Researcher: The target is ribosomal subunit interface protein: MIFQVRTDNHIKNSAELGESIRATVEASIAPRFGDRLRRVEVYLEDMNAEKGGIDTRCSIEVHLAGRPAVAAHDDASDVDTAVDGAIEKVMRVLEHQLGKQEGRAGHTSAAGDEGL

The starting minibinder is: MEIEITSPEKLKKFLEILEEIEKVASSEKDGYIAYNVRYSASPNRVENVYFYLNPSDPKQKAISERLEKELQ

The predicted pose of the binder on its target:
């Protein structure tokens, strides 16, 4: 897996921050999707950098082998909360797509064509 | 291993190598070499790219050698 973190200049993109986000993303996504996980891109943006009521946007894009990329975002008052929310949202999309795929595959039986 | 890229020419080389890394990318990391590549995409933006390479795989070993020879 390639993991990439981009930040604007209002958010310090330290190695410690990047590793913390990478570990969280891997723990949430890799157990379910394994070797299909090709690339994860994280973009952190400070929507209101100078003053209180800071809105941090976390945008996540996930690339699985053999599937279109999936993206989600979340806004929160701090980086960690925004990251967790974006991961939750992108995981819901990924799990929904897997559930549909498995259901379709399980329908193929020797009972034949049911009339369509 | 940590690599900092400050040259536009080395950045171009890294982005080309990164395309090859994506082809062999895996969620497996046990016994792999960890990389962190840091560069500025613009004056106000910093990128950190993280990946693992398996030194026992000839393709991935060749990529590791390119990273060390061409970017450091």
């Amino acid at each position: 897996m390639i993991f990439q973190v981009r930040t604007d200049n209002h958010i310090k993109n330290s190695a410690e921050l990047g590793e913390s986000i990478r570990a969280t993303v891997e723990a949430s996504i890799a157990p379910r999707f394994g070797d299909r996980l090709r690339r994860v891109e994280v973009y952190l943006e400070d929507m209101n950098a100078e003053k209180g009521g800071i809105d941090t946007r976390c945008s996540i894009e996930v690339h699985l082998a053999g599937r279109p990329a999936v993206a989600a975002h979340d806004d929160a008052s701090d980086v960690d909360t925004a990251v967790d929310g974006a991961i939750e949202k992108v995981m819901r999309v990924l799990e929904h797509q897997l559930g549909k795929q498995e259901g379709r595959a399980g329908h193929t039986s020797a009972a034949g064509d049911e009339g369509l | 291993m940590e690599i900092e890229i400050t040259s536009p020419e080395k950045l171009k080389k890294f982005l080309e190598i990164l395309e090859e890394i994506e082809k062999v990318a895996s969620s497996e990391k046990d016994g792999y070499i960890a990389y962190n590549v840091r560069y500025s995409a613009s004056p106000n933006r910093v990128e950190n790219v993280y990946f693992y390479l398996n030194p026992s795989d000839p393709k991935q070993k060749a990529i590791s050698e390119r990273l060390e020879k061409e970017l450091q």

Modeller: Every structure and binding effect here is a computed prediction, not a measurement.

Researcher: What happens with the binder swaps p.Glu22Ile in helix 1 and p.Lys29Ile in a loop?

Modeller: The modelled interaction gets much weaker, with no reliable placement of the binder. Glu22 originally rests against target Ile2 and forms a salt bridge with target Arg39, which isoleucine cannot do. That loss may outweigh removing Lys29's positive charge near target Arg22.

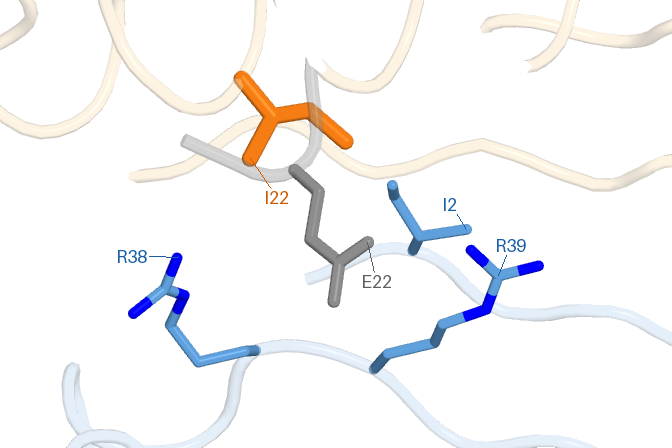
The p.Glu22Ile swap, overlaid on the parent pose near target Ile2, Arg38 and Arg39, with the old side chain gray, the new one orange and target residues blue. Each close-up shows one of several predicted models, with close polar atoms joined by dashes; the text goes by what most predictions agree on, which may be fewer bonds.

Researcher: And p.Ile21Val in helix 1 with p.Glu47Met in strand 3?

Modeller: They are predicted to impair binding severely, leaving no trustworthy complex. In the parent sequence, Ile21 touches target Ile2, while Glu47 hydrogen-bonds to target Gln4 and lies against target Arg6. Valine is smaller and methionine uncharged, so either could be responsible.

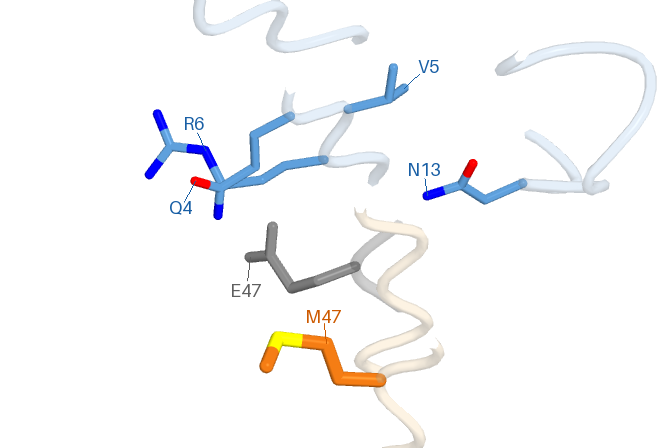
The p.Glu47Met swap, overlaid on the parent pose near target Gln4 and Arg6.

Researcher: What if p.Glu47Met comes with the neighbouring p.Val46Tyr?

Modeller: The modelled interaction again gets far weaker, and the binder's position is uncertain. Binder Val46 normally sits against target Asn13 and bonds to it through the backbone. Tyrosine may crowd that spot, though the shared swap also casts suspicion on methionine.

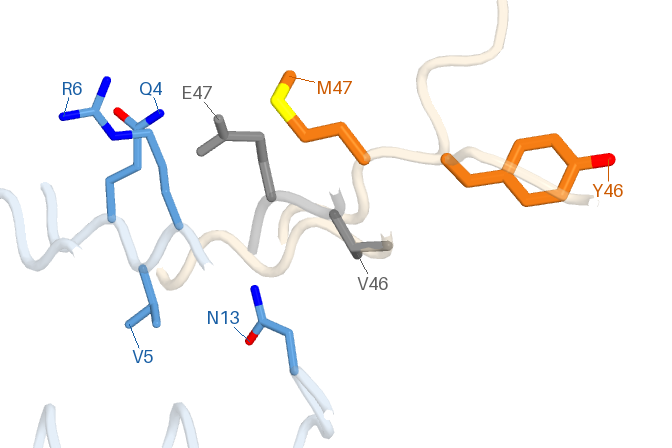
The p.Val46Tyr and p.Glu47Met swaps, overlaid on the parent pose near target Gln4, Arg6 and Asn13.

Researcher: How about p.Glu47Gln, with p.Ile63Val in helix 2?

Modeller: This variant is predicted to impair binding. Gln47 keeps the contacts with target Gln4 and Arg6, but binder Asn44 loses its backbone bond to target Asn9. Position 63 has no stable target contact, so losing the negative charge beside Arg6 is a plausible cause.

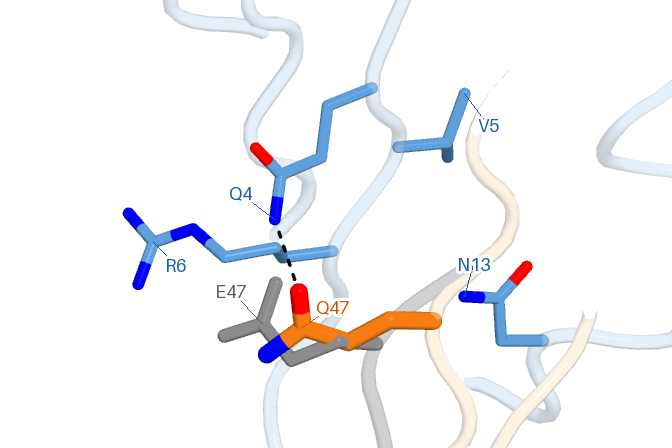
The p.Glu47Gln swap beside target Gln4 and Arg6.

Researcher: What do p.Arg45Gln and p.Phe51Met do in strand 3?

Modeller: They make the modelled interaction weaker. Position 45 only grazes the target either way. Phe51 packs against target Ile2, whereas methionine merely brushes target Met1 and Ile2, suggesting that the ring fills this site better.

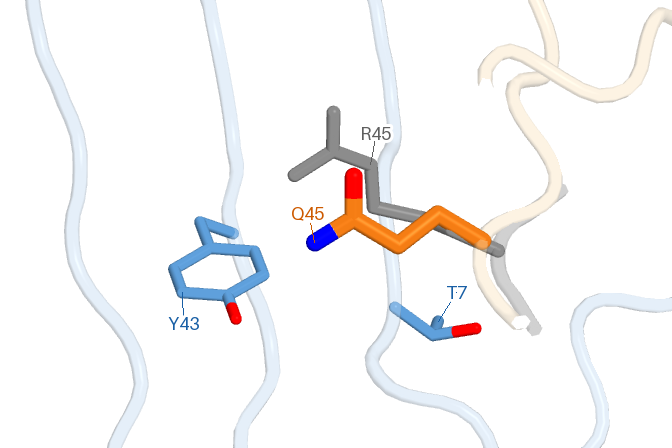
The p.Arg45Gln swap with target Thr7 and Tyr43.

Researcher: And p.Glu47Asp alone?

Modeller: The modelled interaction gets much stronger, and this becomes the parent sequence. Asp47 keeps the hydrogen bond to target Gln4 and the packing against target Arg6, and adds a salt bridge to that arginine. The shorter side chain probably positions its charge better. Binder Glu22 also gains packing against target Arg39.

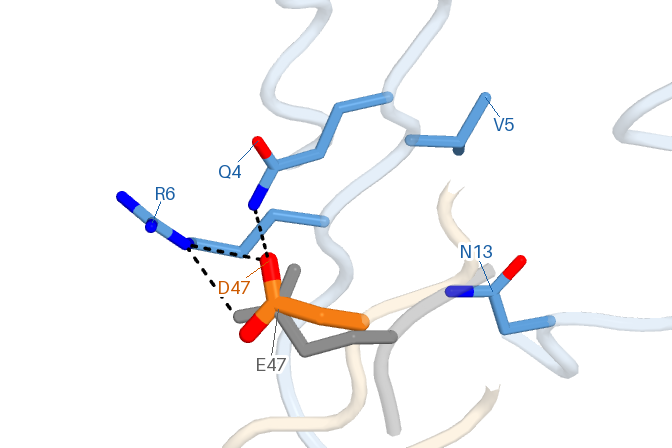
The p.Glu47Asp swap beside target Gln4 and Arg6.

Researcher: What about p.Ile21Met, with p.Ala34Tyr in strand 2?

Modeller: The pair is predicted to improve binding, and both swaps are kept. Met21 touches target Ile2 more lightly than isoleucine does, and Tyr34 has no lasting target contact. Binder Glu22 trades its packing against Ile2 for a hydrogen bond to target His63. The benefit may be indirect, and neither swap can be credited alone.

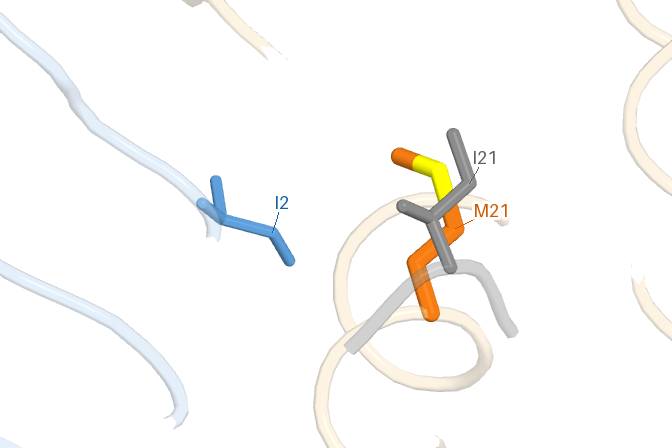
The p.Ile21Met swap next to target Ile2.

Researcher: How does p.Tyr39Met in strand 2 fare?

Modeller: It is predicted to impair binding sharply. Binder Tyr39 hydrogen-bonds to target Gln4, while methionine, lacking a hydroxyl, hardly reaches it. That polar contact appears important.

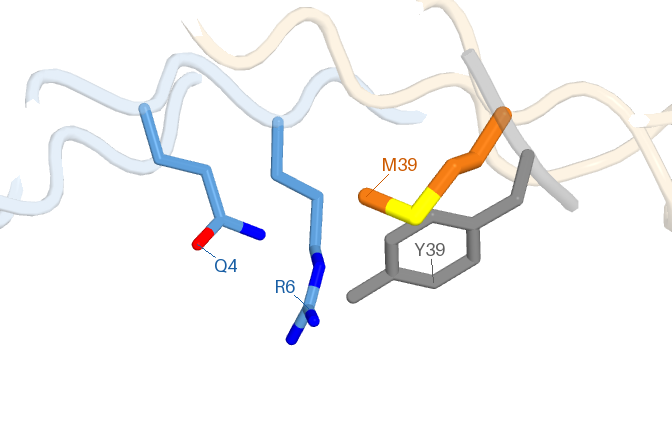
The p.Tyr39Met swap with target Gln4 and Arg6.

Researcher: And the loop swap p.Glu28Ser?

Modeller: The modelled interaction gets far weaker, with no dependable bound arrangement. In the parent sequence, Glu28 forms a salt bridge with target Arg22. Serine is short and neutral, so it presumably cannot hold the loop there.

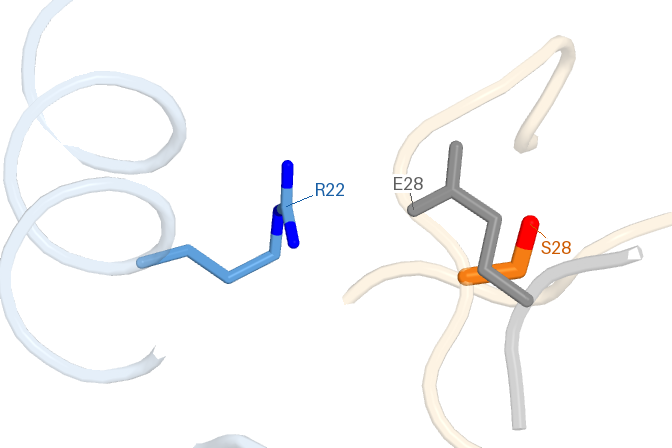
The p.Glu28Ser swap near target Arg22.

Researcher: What of p.Ala25Lys in that loop, plus p.Phe51Asn?

Modeller: Together they are predicted to impair binding greatly, and no convincing complex emerges. Ala25 skims target Asp35 and Arg38, where lysine would add bulk and charge. Asparagine would put a polar group against target Ile2 in place of a hydrophobic ring. Either could hurt.

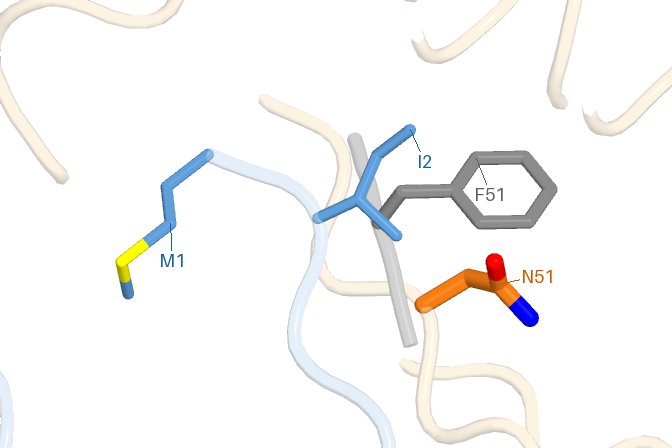
The p.Phe51Asn swap with target Met1 and Ile2.

Researcher: What follows from p.Asn44Asp, in the loop before strand 3, with p.Asp47Glu?

Modeller: A much weaker modelled interaction. Asp44 still touches target Asn9 but loses asparagine's hydrogen bonds to it. Binder Glu22 and Tyr39 lose their bonds to target His63 and Gln4, although binder Lys29 and Tyr34 gain contacts. Glu47 retains the salt bridge to target Arg6 here, so that bridge alone seems insufficient.

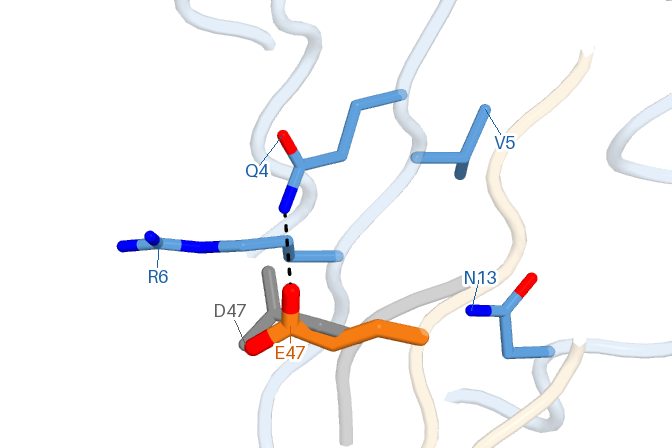
The p.Asp47Glu swap beside target Gln4 and Arg6.

Researcher: And p.Tyr52Arg in strand 3, with p.Ser64Ala in helix 2?

Modeller: The modelled interaction gets stronger, so both join the parent sequence. Tyr52 only brushes target Arg22, and neither new residue contacts the target consistently. Binder Met21 settles against target Ile2, while binder Ser26 loses a backbone bond to target Met1. These contacts do not clearly explain the gain.

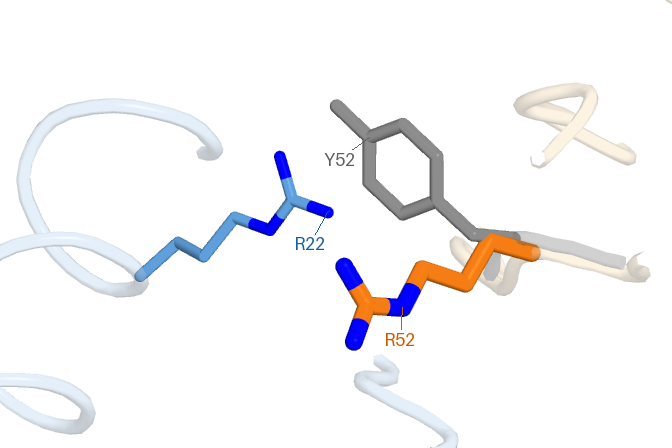
The p.Tyr52Arg swap near target Arg22.

Researcher: How about p.Asn48Leu and p.Val49Ser, midway along strand 3?

Modeller: They are predicted to impair binding heavily. Leu48 keeps the backbone bond to target Val5 but lacks the amide that lets asparagine hydrogen-bond to target Asn13. Ser49 replaces packing against target Gln4 with a hydrogen bond, and binder Glu22 loses its bonds to target Arg38 and His63. The lost Asn13 bonds are a likely contributor.

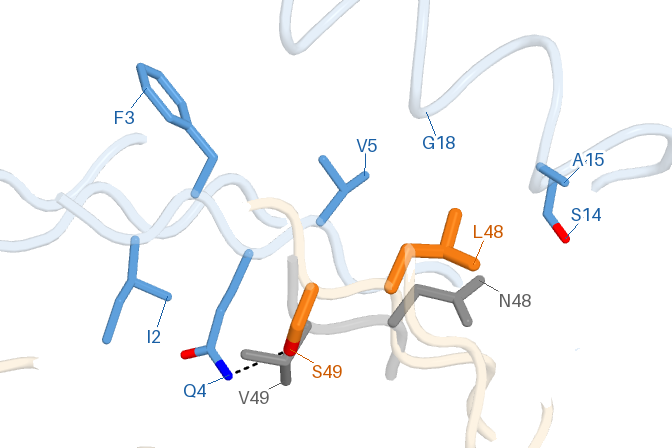
The p.Asn48Leu and p.Val49Ser swaps with target Phe3, Gln4 and Val5.

Researcher: What about the loop swap p.Val24Gly with p.Ile63Val?

Modeller: The modelled interaction gets far weaker. Val24's light touch on target Arg38 disappears, and position 63 still lacks a stable contact. Binder Met21 and Glu22 stop packing against target Ile2 and His63. Flexible glycine may loosen helix 1, but p.Ile63Val appears in an earlier losing variant too and could contribute.

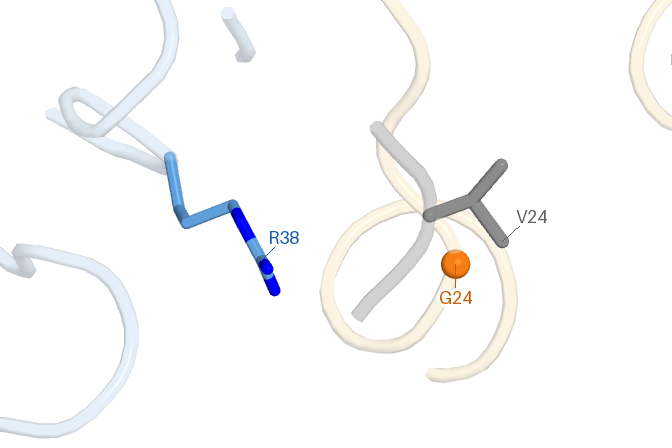
The p.Val24Gly swap near target Arg38.

Researcher: And p.Met21Glu?

Modeller: It is predicted to impair binding by a wide margin. Glu21 still lies against target Ile2, but neighbouring binder Glu22 loses its hold on target Arg38 and His63. A charge beside a hydrophobic side chain is probably costly and may shift the helix.

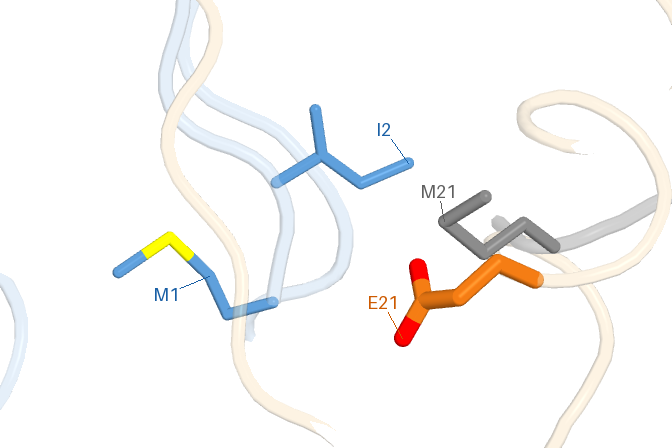
The p.Met21Glu swap with target Met1 and Ile2.

Researcher: What does p.Asp47Gln do?

Modeller: The modelled interaction gets much weaker. Glutamine preserves the bond to target Gln4 and the packing against target Arg6, but loses the salt bridge. Backbone bonds from binder Asn44 and Val46 to target Asn9 and Thr7 also go, suggesting that aspartate helps secure this end of the strand.

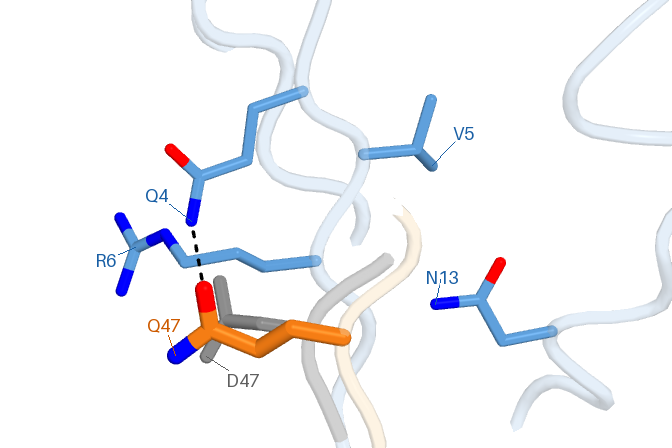
The p.Asp47Gln swap beside target Gln4 and Arg6.

Researcher: Which design is best overall?

Modeller: The one carrying p.Ile21Met, p.Ala34Tyr, p.Glu47Asp, p.Tyr52Arg and p.Ser64Ala. Its interface is confidently predicted, and its modelled interaction is far stronger than the starting design's.

Its sequence is: MEIEITSPEKLKKFLEILEEMEKVASSEKDGYIYYNVRYSASPNRVDNVYFRLNPSDPKQKAIAERLEKELQ

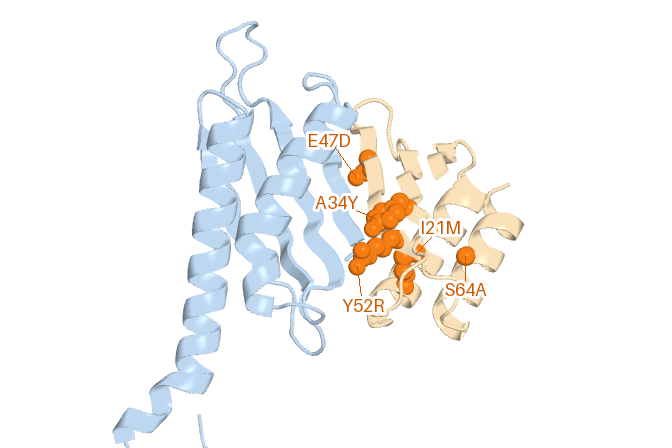
The whole final complex, with the target pale blue, the binder pale orange and side chains that differ from the start as orange spheres.

Researcher: So what does this target want from a binder?

Modeller: The predictions favor a strand that pairs with the target's, with the backbone of binder Asn44, Val46, Asn48 and Tyr50 bonding to target Asn9, Thr7, Val5 and Phe3. Single swaps support a short acid at 47 for target Arg6, tyrosine at 39 for target Gln4, glutamate at 28 for target Arg22, and a hydrophobic residue at 21 for target Ile2.

Paired swaps point less firmly to phenylalanine at 51, which joins binder Leu18 and Met21 around target Ile2. They also suggest asparagines at 44 and 48 for target Asn9 and Asn13, and glutamate at 22 for target Arg39 and His63. The predictions disfavor neutralizing those acids, placing polar or charged side chains against target Ile2, and replacing hydrogen-bonding side chains at the interface with hydrophobic ones.